Researcher: The target is a Knr4/Smi1-like domain-containing protein from Bacteroidota: MGFINRNEPPAANEIALFLDTVSFSVPQDFLDFYTRTNGADVSSEEYYAVLWPLTEMVQLNAGYEVEVYVPGFFLFGSNGGDAAFAMERTTGRIFEMPFIDMWEGEGILIADSFDAFLELMMMENKETVKEILKSLGK

The starting design is an 86-residue minibinder: DEEEILERFEEAAEELEEAIDEFEKVLEEAGAEELLKKLKRLRMAFEEHVGDARKNPKFALKRIERLQAKFEKIRADFEKLLEEAQ

Structure prediction before any mutation:
Amino acid sequence: MGFINRNEPPAANEIALFLDTVSFSVPQDFLDFYTRTNGADVSSEEYYAVLWPLTEMVQLNAGYEVEVYVPGFFLFGSNGGDAAFAMERTTGRIFEMPFIDMWEGEGILIADSFDAFLELMMMENKETVKEILKSLGK
Amino acid sequence: DEEEILERFEEAAEELEEAIDEFEKVLEEAGAEELLKKLKRLRMAFEEHVGDARKNPKFALKRIERLQAKFEKIRADFEKLLEEAQ
């Protein structure tokens, strides 16, 4: 029952420019999504996520000084409020991280991959979400 | 009751925006650089939330209340700095 409101695909050169700009190996599932959709709004009964367009993503990481505060992470979206969604650069794991008090100790692991993160954001059943989080050691 | 939620949201958002603007001046004059950086990040998150609230009103009030709480913590941290300076 979740809903996704997709942006248009990126311009032909935007993926290549993004990959030239970032300093880590971007997971294929993230690239597959962004090839078709340059950001989106994702919502369900329990969750809301804003996935930023690639150009804005780079600008927001600079604006939040992510390289200074949490250099092992890269922000790709937010919950539309006080928390960002971050990808761990070395593993591709997805964390929820506060914008204001940003540091690695405040990050909460919420998914093992971008695709798993999207499944979580679109879920409506709290019991299924609890089972997924339990399998992640939560 | 999305209309009521958005009306309350807009009132809270206007109040928070004014408070952020006023407090930024206070932090700038005091030279409180670390707290000013936090307030800048709060403003960035606030501006995004204002832009997104109409797209999904369900979370608008909860999220603005969380941002208000973060703002108050920055103010409390500033008050502690002033007390320590005395």
């Amino acid at each position: 029952m979740g809903f996704i409101n997709r942006n248009e695909p990126p311009a032909a050169n935007e993926i290549a420019l993004f990959l030239d700009t970032v300093s880590f190996s971007v997971p294929q599932d993230f690239l597959d999504f962004y090839t078709r959709t340059n950001g989106a709004d994702v919502s369900s009964e329990e969750y809301y996520a804003v996935l930023w367009p690639l150009t804005e993503m780079v600008q927001l990481n600079a604006g939040y000084e992510v390289e200074v505060y949490v250099p092992g992470f890269f922000l790709f979206g937010s919950n539309g409020g006080d928390a960002a969604f971050a990808m761990e650069r070395t593993t591709g794991r997805i964390f929820e991280m506060p914008f204001i008090d940003m540091w690695e100790g405040e990050g909460i692991l919420i998914a093992d991959s971008f695709d798993a993160f999207l499944e979580l954001m679109m879920m409506e059943n709290k019991e299924t979400v609890k089972e997924i989080l339990k399998s992640l050691g939560k | 009751d999305e209309e009521e939620i958005l009306e309350r949201f807009e009132e809270a958002a206007e109040e928070l925006e004014e408070a952020i603007d006023e407090f930024e001046k206070v932090l700038e004059e005091a030279g409180a650089e670390e707290l000013l950086k936090k307030l800048k990040r709060l403003r960035m998150a606030f501006e995004e939330h204002v832009g997104d609230a109409r797209k999904n009103p369900k979370f608008a009030l909860k999220r603005i209340e969380r941002l208000q709480a973060k703002f108050e913590k920055i103010r409390a941290d500033f008050e502690k700095l002033l007390e320590e300076a005395q």

Where do they meet?

Modeller: The binder's second and third helices cover a nonpolar target patch of Tyr64, Tyr69, Phe99 and Ile100, the target loop from Asn79 to Asp82, and a strand surface around target Asp41 and Tyr48. Every structure and outcome here is computed, so however plausible, none is a measurement.

Researcher: The first round mutates the binder's third helix, Lys58 to Asn and Arg63 to Met. What happens?

Modeller: The pair ranks lower and is dropped. Position 58 loses its salt bridge to target Glu45. Methionine lies against target Gly80 and Gly81 but cannot make arginine's hydrogen bond to the target's Asn79 backbone. Either loss could matter.

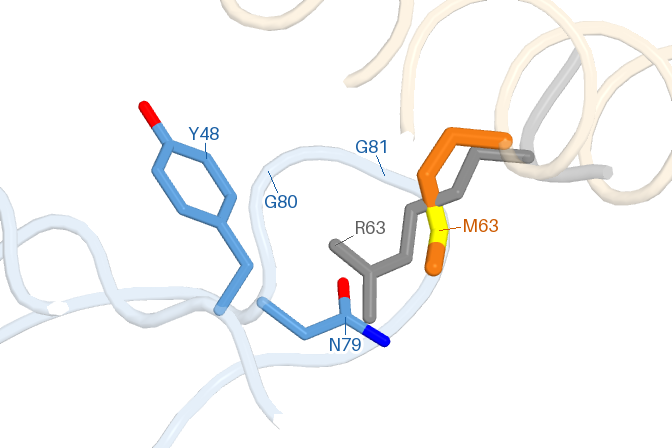
Arg63 to Met near target Asn79, Gly80 and Gly81, with the old side chain gray, the new one orange and target residues blue. Dashes in these pictures mark polar contacts in a single prediction; the description keeps to bonds found in a majority of the models.

Researcher: And Arg63 to Gly alone?

Modeller: It comes out ahead in the prediction and becomes the baseline. Glycine also gives up the hydrogen bond and only grazes the loop, but binder Leu67 now reaches target Gly81, and binder Lys70 reaches target Asp82 and Ile100. Removing bulk may let the helix settle closer.

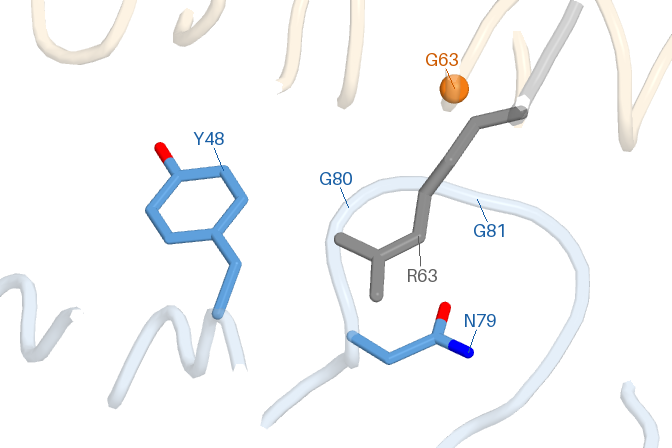
Arg63 to Gly beside target Asn79, Gly80 and Gly81.

Researcher: What about Lys38 to Met and Glu48 to His in the second helix, with Lys58 to Thr?

Modeller: That is a far poorer predicted binder. The lysines' salt bridges to target Asp101 and Glu45 disappear. Histidine trades glutamate's hydrogen bonds with target Trp52 and Ser78 for one with target Glu56. The losses may add up, but none is isolated.

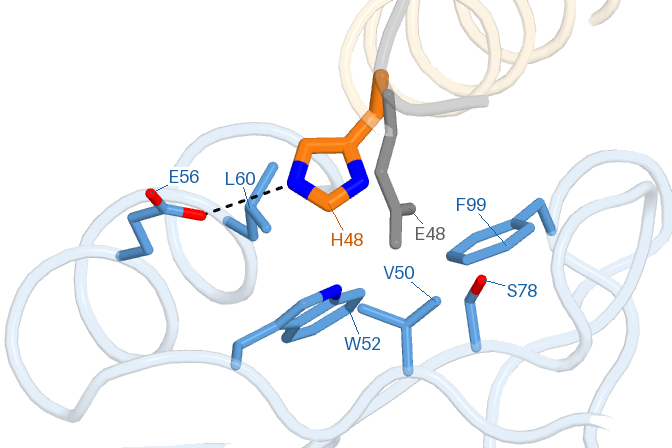
Glu48 to His among target Trp52, Glu56, Leu60 and Ser78.

Researcher: Next are Ala45 to Pro and His49 to Asn in the second helix, and Lys70 to Val in the third.

Modeller: The modelled interface improves, and all three enter the baseline. Proline loses alanine's backbone hydrogen bond to target Tyr64 but packs against that residue as well as target Phe99. The smaller asparagine keeps histidine's bond to the target's Gly80 backbone, while valine offers target Ile100 a nonpolar partner. Binder Lys37 also gains a salt bridge to target Glu65.

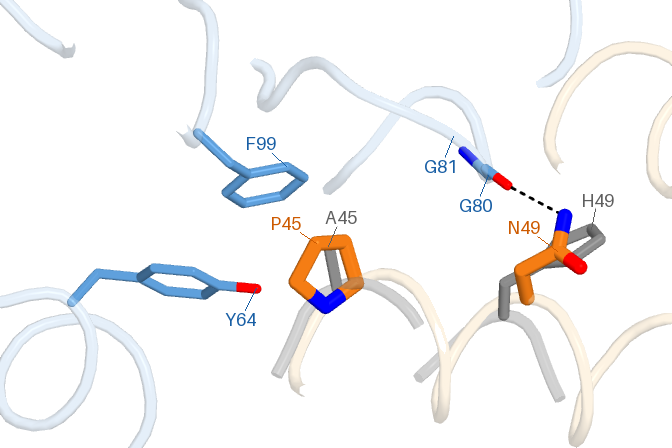
Ala45 to Pro and His49 to Asn near target Tyr64, Gly80, Gly81 and Phe99.

Researcher: How do Phe59 to Val and Arg66 to Tyr fare, both in the third helix?

Modeller: They rank much lower. Phenylalanine spans target Glu46, Tyr47 and Tyr48, whereas the short valine reaches only Tyr48. Tyrosine stays against target Asp82, but without a complementary charge. Either could contribute.

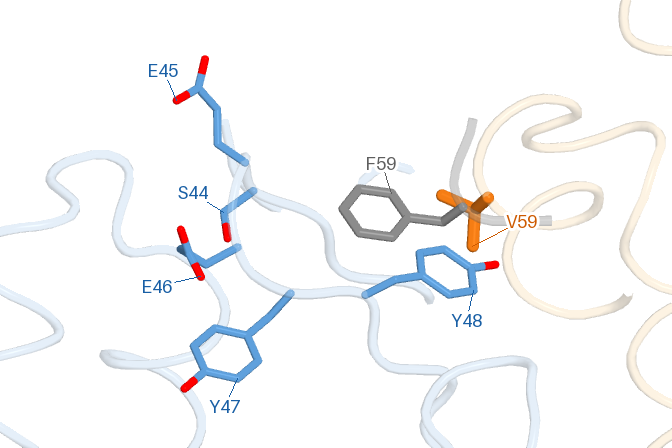
Phe59 to Val beside target Glu46, Tyr47 and Tyr48.

Researcher: And Lys37 to Leu and Leu42 to Met in the second helix, with Lys58 to Ala?

Modeller: The prediction is about level, so the baseline stays. Methionine takes over leucine's packing on target Ile100. The salt bridges to target Glu65 and Glu45 both go, suggesting that neither is essential.

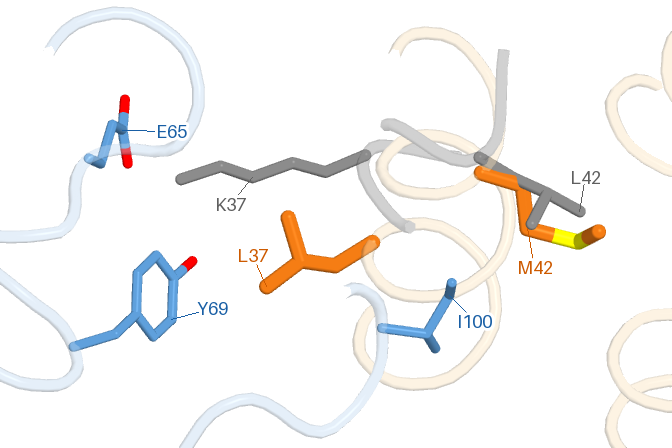
Lys37 to Leu and Leu42 to Met near target Glu65, Tyr69 and Ile100.

Researcher: What if Pro45 goes back to Ala?

Modeller: It comes out behind in the prediction. The backbone hydrogen bond to target Tyr64 returns, but the packing there is lost, as is binder Lys37's salt bridge. This isolates proline's benefit, which probably comes from how its ring fits the aromatic patch.

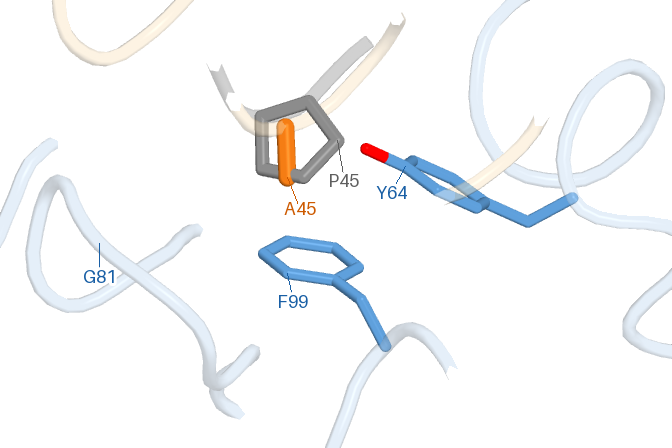
Pro45 to Ala beside target Tyr64 and Phe99.

Researcher: What does Arg66 to Lys do?

Modeller: The ranking barely moves, and arginine stays. Both are long, positive side chains that rest against target Asp82, so they seem interchangeable.

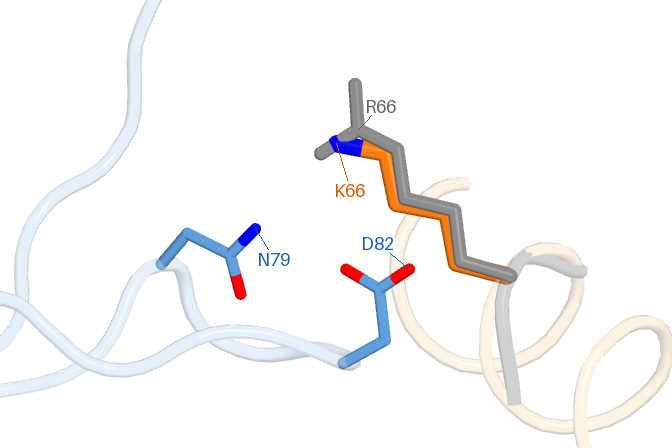
Arg66 to Lys near target Asn79 and Asp82.

Researcher: Now Pro45 to Met, Glu48 to Tyr and Lys58 to Glu?

Modeller: The combination is computed to be unfavorable. Methionine extends to target Asp82 and Ile100, but binder Leu42 loses its hold on Ile100. Tyrosine gives up glutamate's bond to target Ser78, and position 58 turns negative and leaves target Glu45. Wider contact at one position need not help the whole.

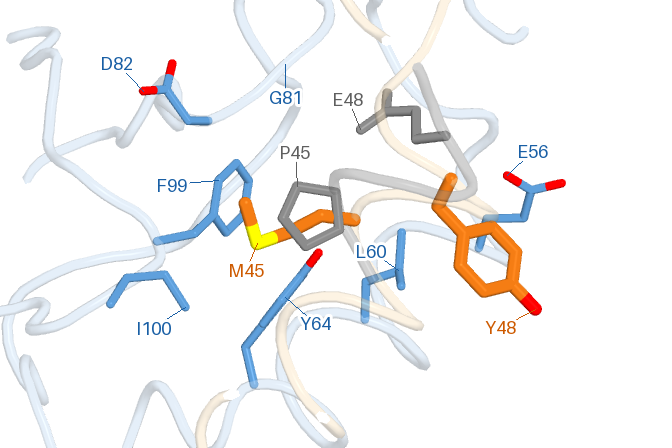
Pro45 to Met and Glu48 to Tyr among target Glu56, Leu60, Tyr64, Phe99 and Ile100.

Researcher: How about Leu42 to His with Lys58 to Gln?

Modeller: The modelled interface deteriorates sharply. Histidine still touches target Ile100, and glutamine loses the bridge to target Glu45. Since losing that bridge is tolerated in the Lys58 to Ala round, I suspect the polar ring against a nonpolar side chain.

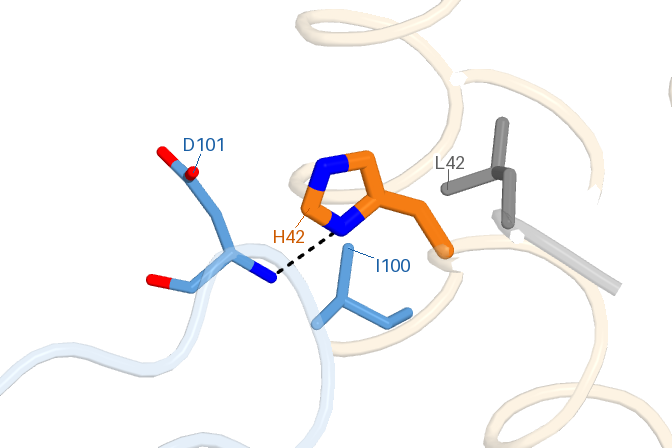
Leu42 to His near target Ile100 and Asp101, with the old binder laid onto the new pose.

Researcher: This round has Asn49 to Thr, plus Leu67 to His and Val70 to Trp in the third helix.

Modeller: It ranks about the same and is not kept. Threonine preserves the bond to target Gly80, and histidine covers target Gly81 and Asp82 as leucine does. Tryptophan spreads from target Ile100 to Pro98, Asp101 and Asp82, but binder Arg41 leaves Ile100, perhaps offsetting that.

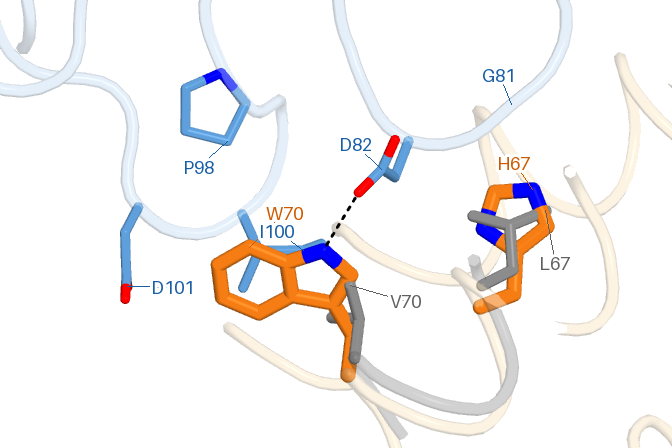
Val70 to Trp and Leu67 to His near target Gly81, Asp82, Pro98 and Ile100.

Researcher: What about Arg41 to Tyr, in the second helix?

Modeller: It is a poorer predicted binder. Tyrosine keeps the packing on target Tyr64, Tyr69 and Ile100, but exchanges arginine's hydrogen bonds to the target backbone at Tyr64 and Phe99 for one to target Glu65.

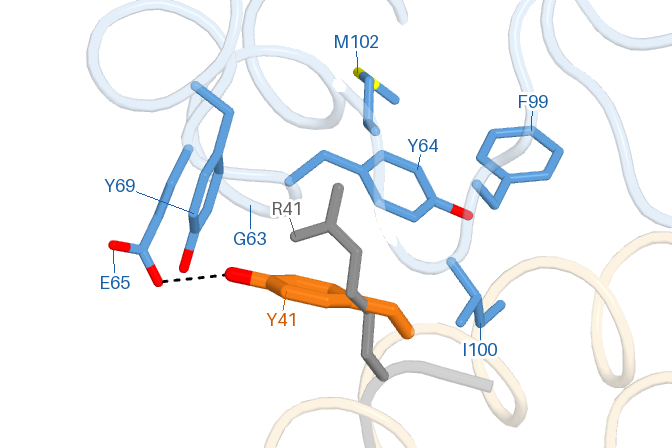
Arg41 to Tyr among target Tyr64, Glu65, Tyr69, Phe99 and Ile100.

Researcher: And Arg41 to Met?

Modeller: That comes out level in the prediction, leaving arginine in place. Methionine packs on target Tyr64 and Ile100 without those hydrogen bonds, so their loss alone hardly explains tyrosine's result. A flexible chain may fit here better than a rigid ring.

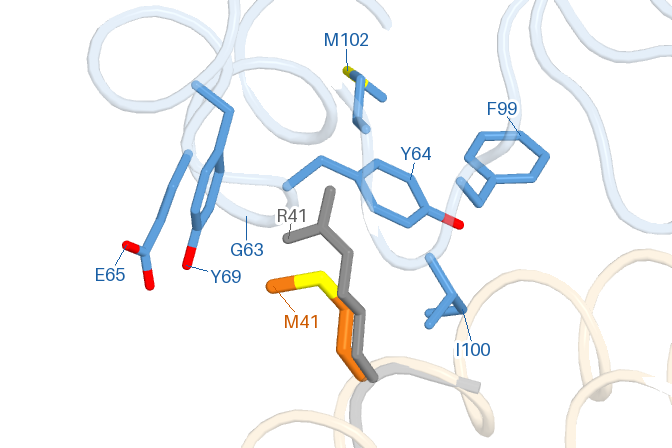
Arg41 to Met among target Tyr64, Tyr69, Phe99 and Ile100.

Researcher: How does Pro45 to Ser fare?

Modeller: It ranks far lower. Serine hydrogen-bonds to target Tyr64 through both backbone and side chain, yet lacks proline's packing there. A hydroxyl is probably costly to bury beside target Phe99.

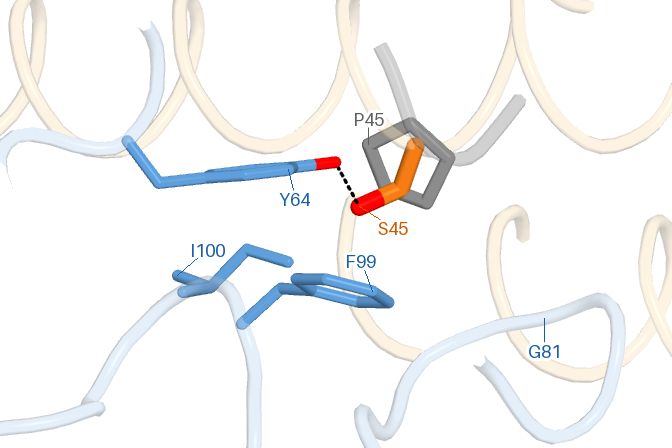
Pro45 to Ser beside target Tyr64 and Phe99.

Researcher: And Leu67 to Tyr?

Modeller: The mutation is computed to be strongly unfavorable. Tyrosine adds a hydrogen bond to the target's Gly81 backbone, but binder Lys38 and Arg41 come off target Ile100, and Arg41 also loses its packing on target Tyr64. The larger ring may lever the binder away from that patch.

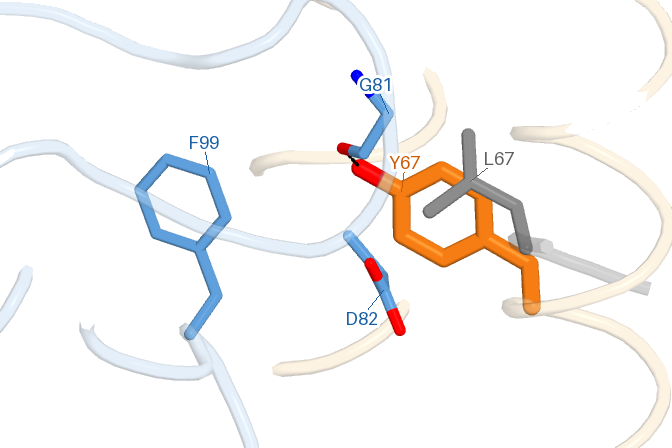
Leu67 to Tyr beside target Gly81, Asp82 and Phe99.

Researcher: What about Arg41 to Lys with Leu42 to Asn?

Modeller: The pair falls far behind in the prediction. No reliable pose emerges, so new contacts cannot be described. Both original residues pack on target Ile100, and a polar asparagine there could be the problem.

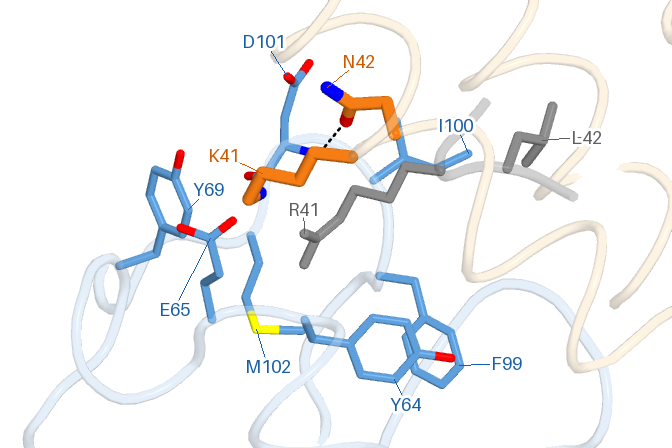
Arg41 to Lys and Leu42 to Asn near target Tyr64, Tyr69 and Ile100.

Researcher: Next, Lys55 to Tyr at the end of the second helix, with Phe59 to Leu?

Modeller: The modelled interface deteriorates. Tyrosine gives up the salt bridge to target Asp41 and just brushes target Ile4. Leucine, like valine earlier, reaches only target Tyr48, hinting that phenylalanine's breadth matters.

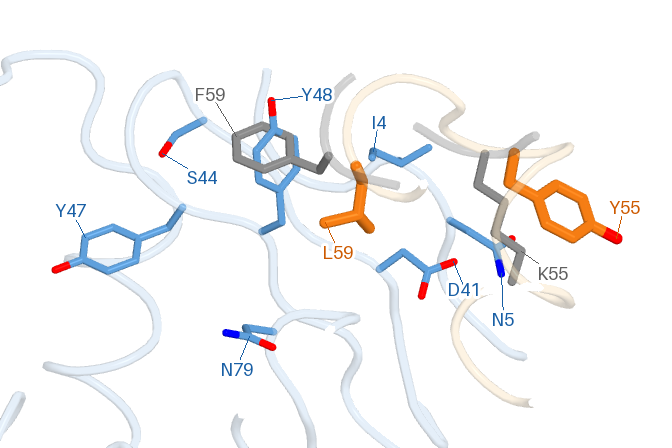
Phe59 to Leu and Lys55 to Tyr near target Ile4, Asp41, Tyr47 and Tyr48.

Researcher: And Met44 to Gln in the second helix, with Lys55 to Leu and Leu67 to Lys?

Modeller: This is a much poorer predicted binder, with an uncertain placement. It replaces nonpolar side chains facing target Tyr64 and Gly81 with polar ones and removes the charge facing target Asp41. I cannot separate the causes.

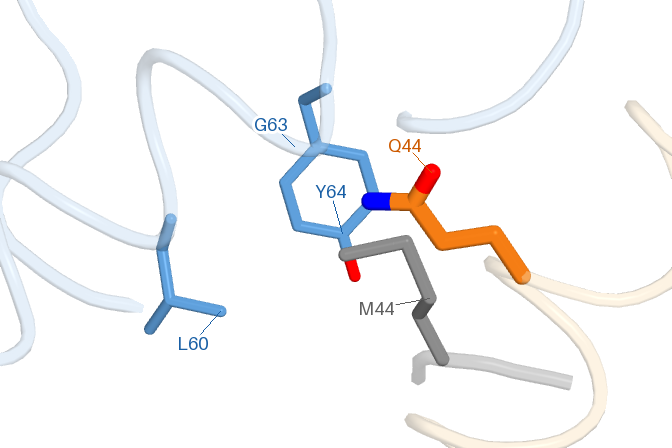
Met44 to Gln near target Leu60, Gly63 and Tyr64, with the variant laid onto the earlier design's pose.

Researcher: What about Ala60 to Glu and Ile64 to Leu, in the third helix?

Modeller: They rank higher and join the baseline. Neither original residue steadily touches the target, nor does the new leucine. Glutamate, however, packs against and hydrogen-bonds to target Tyr48, while Asn56 in the binder's loop gains bonds to target Asn5, Asp41 and Tyr48. That network plausibly outweighs the lost links to target Ser78 and Glu45, though neither mutation appears alone.

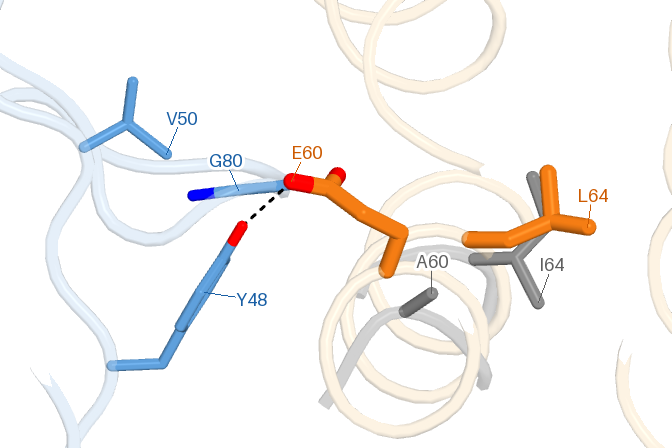
Ala60 to Glu and Ile64 to Leu near target Tyr48, Val50 and Gly80.

Researcher: Which design is best overall?

Modeller: This one, which ranks far above the start and has a confidently predicted interface: DEEEILERFEEAAEELEEAIDEFEKVLEEAGAEELLKKLKRLRMPFEENVGDARKNPKFELKGLERLQAVFEKIRADFEKLLEEAQ

It carries Ala45 to Pro, His49 to Asn, Ala60 to Glu, Arg63 to Gly, Ile64 to Leu and Lys70 to Val.

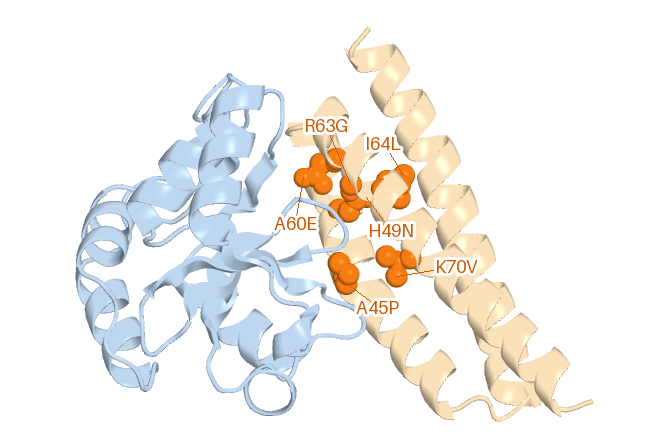
The final complex, with the target pale blue, the binder pale orange and side chains that differ from the start as orange spheres.

Researcher: So what does this target want from a binder?

Modeller: The predictions favor close nonpolar packing on target Tyr64, Phe99 and Ile100, supplied by binder Pro45, Met44, leucine or methionine at 42, and flexible arginine or methionine at 41. Facing the target's Gly80 loop, they favor binder Gly63, a small hydrogen-bonding residue at 49 and moderate bulk at 67. Around target Tyr48, the best design uses the broad ring of binder Phe59 and the polar Asn56 and Glu60. It also keeps positive binder residues at 38, 55 and 66 opposite target aspartates, while the salt bridges from 37 and 58 look dispensable.

The predictions argue against polar residues at binder 42 and 45, tyrosine at 41 or 67, and probably a smaller side chain at 59. An extra hydrogen bond is not expected to help if it costs packing on the nonpolar patch.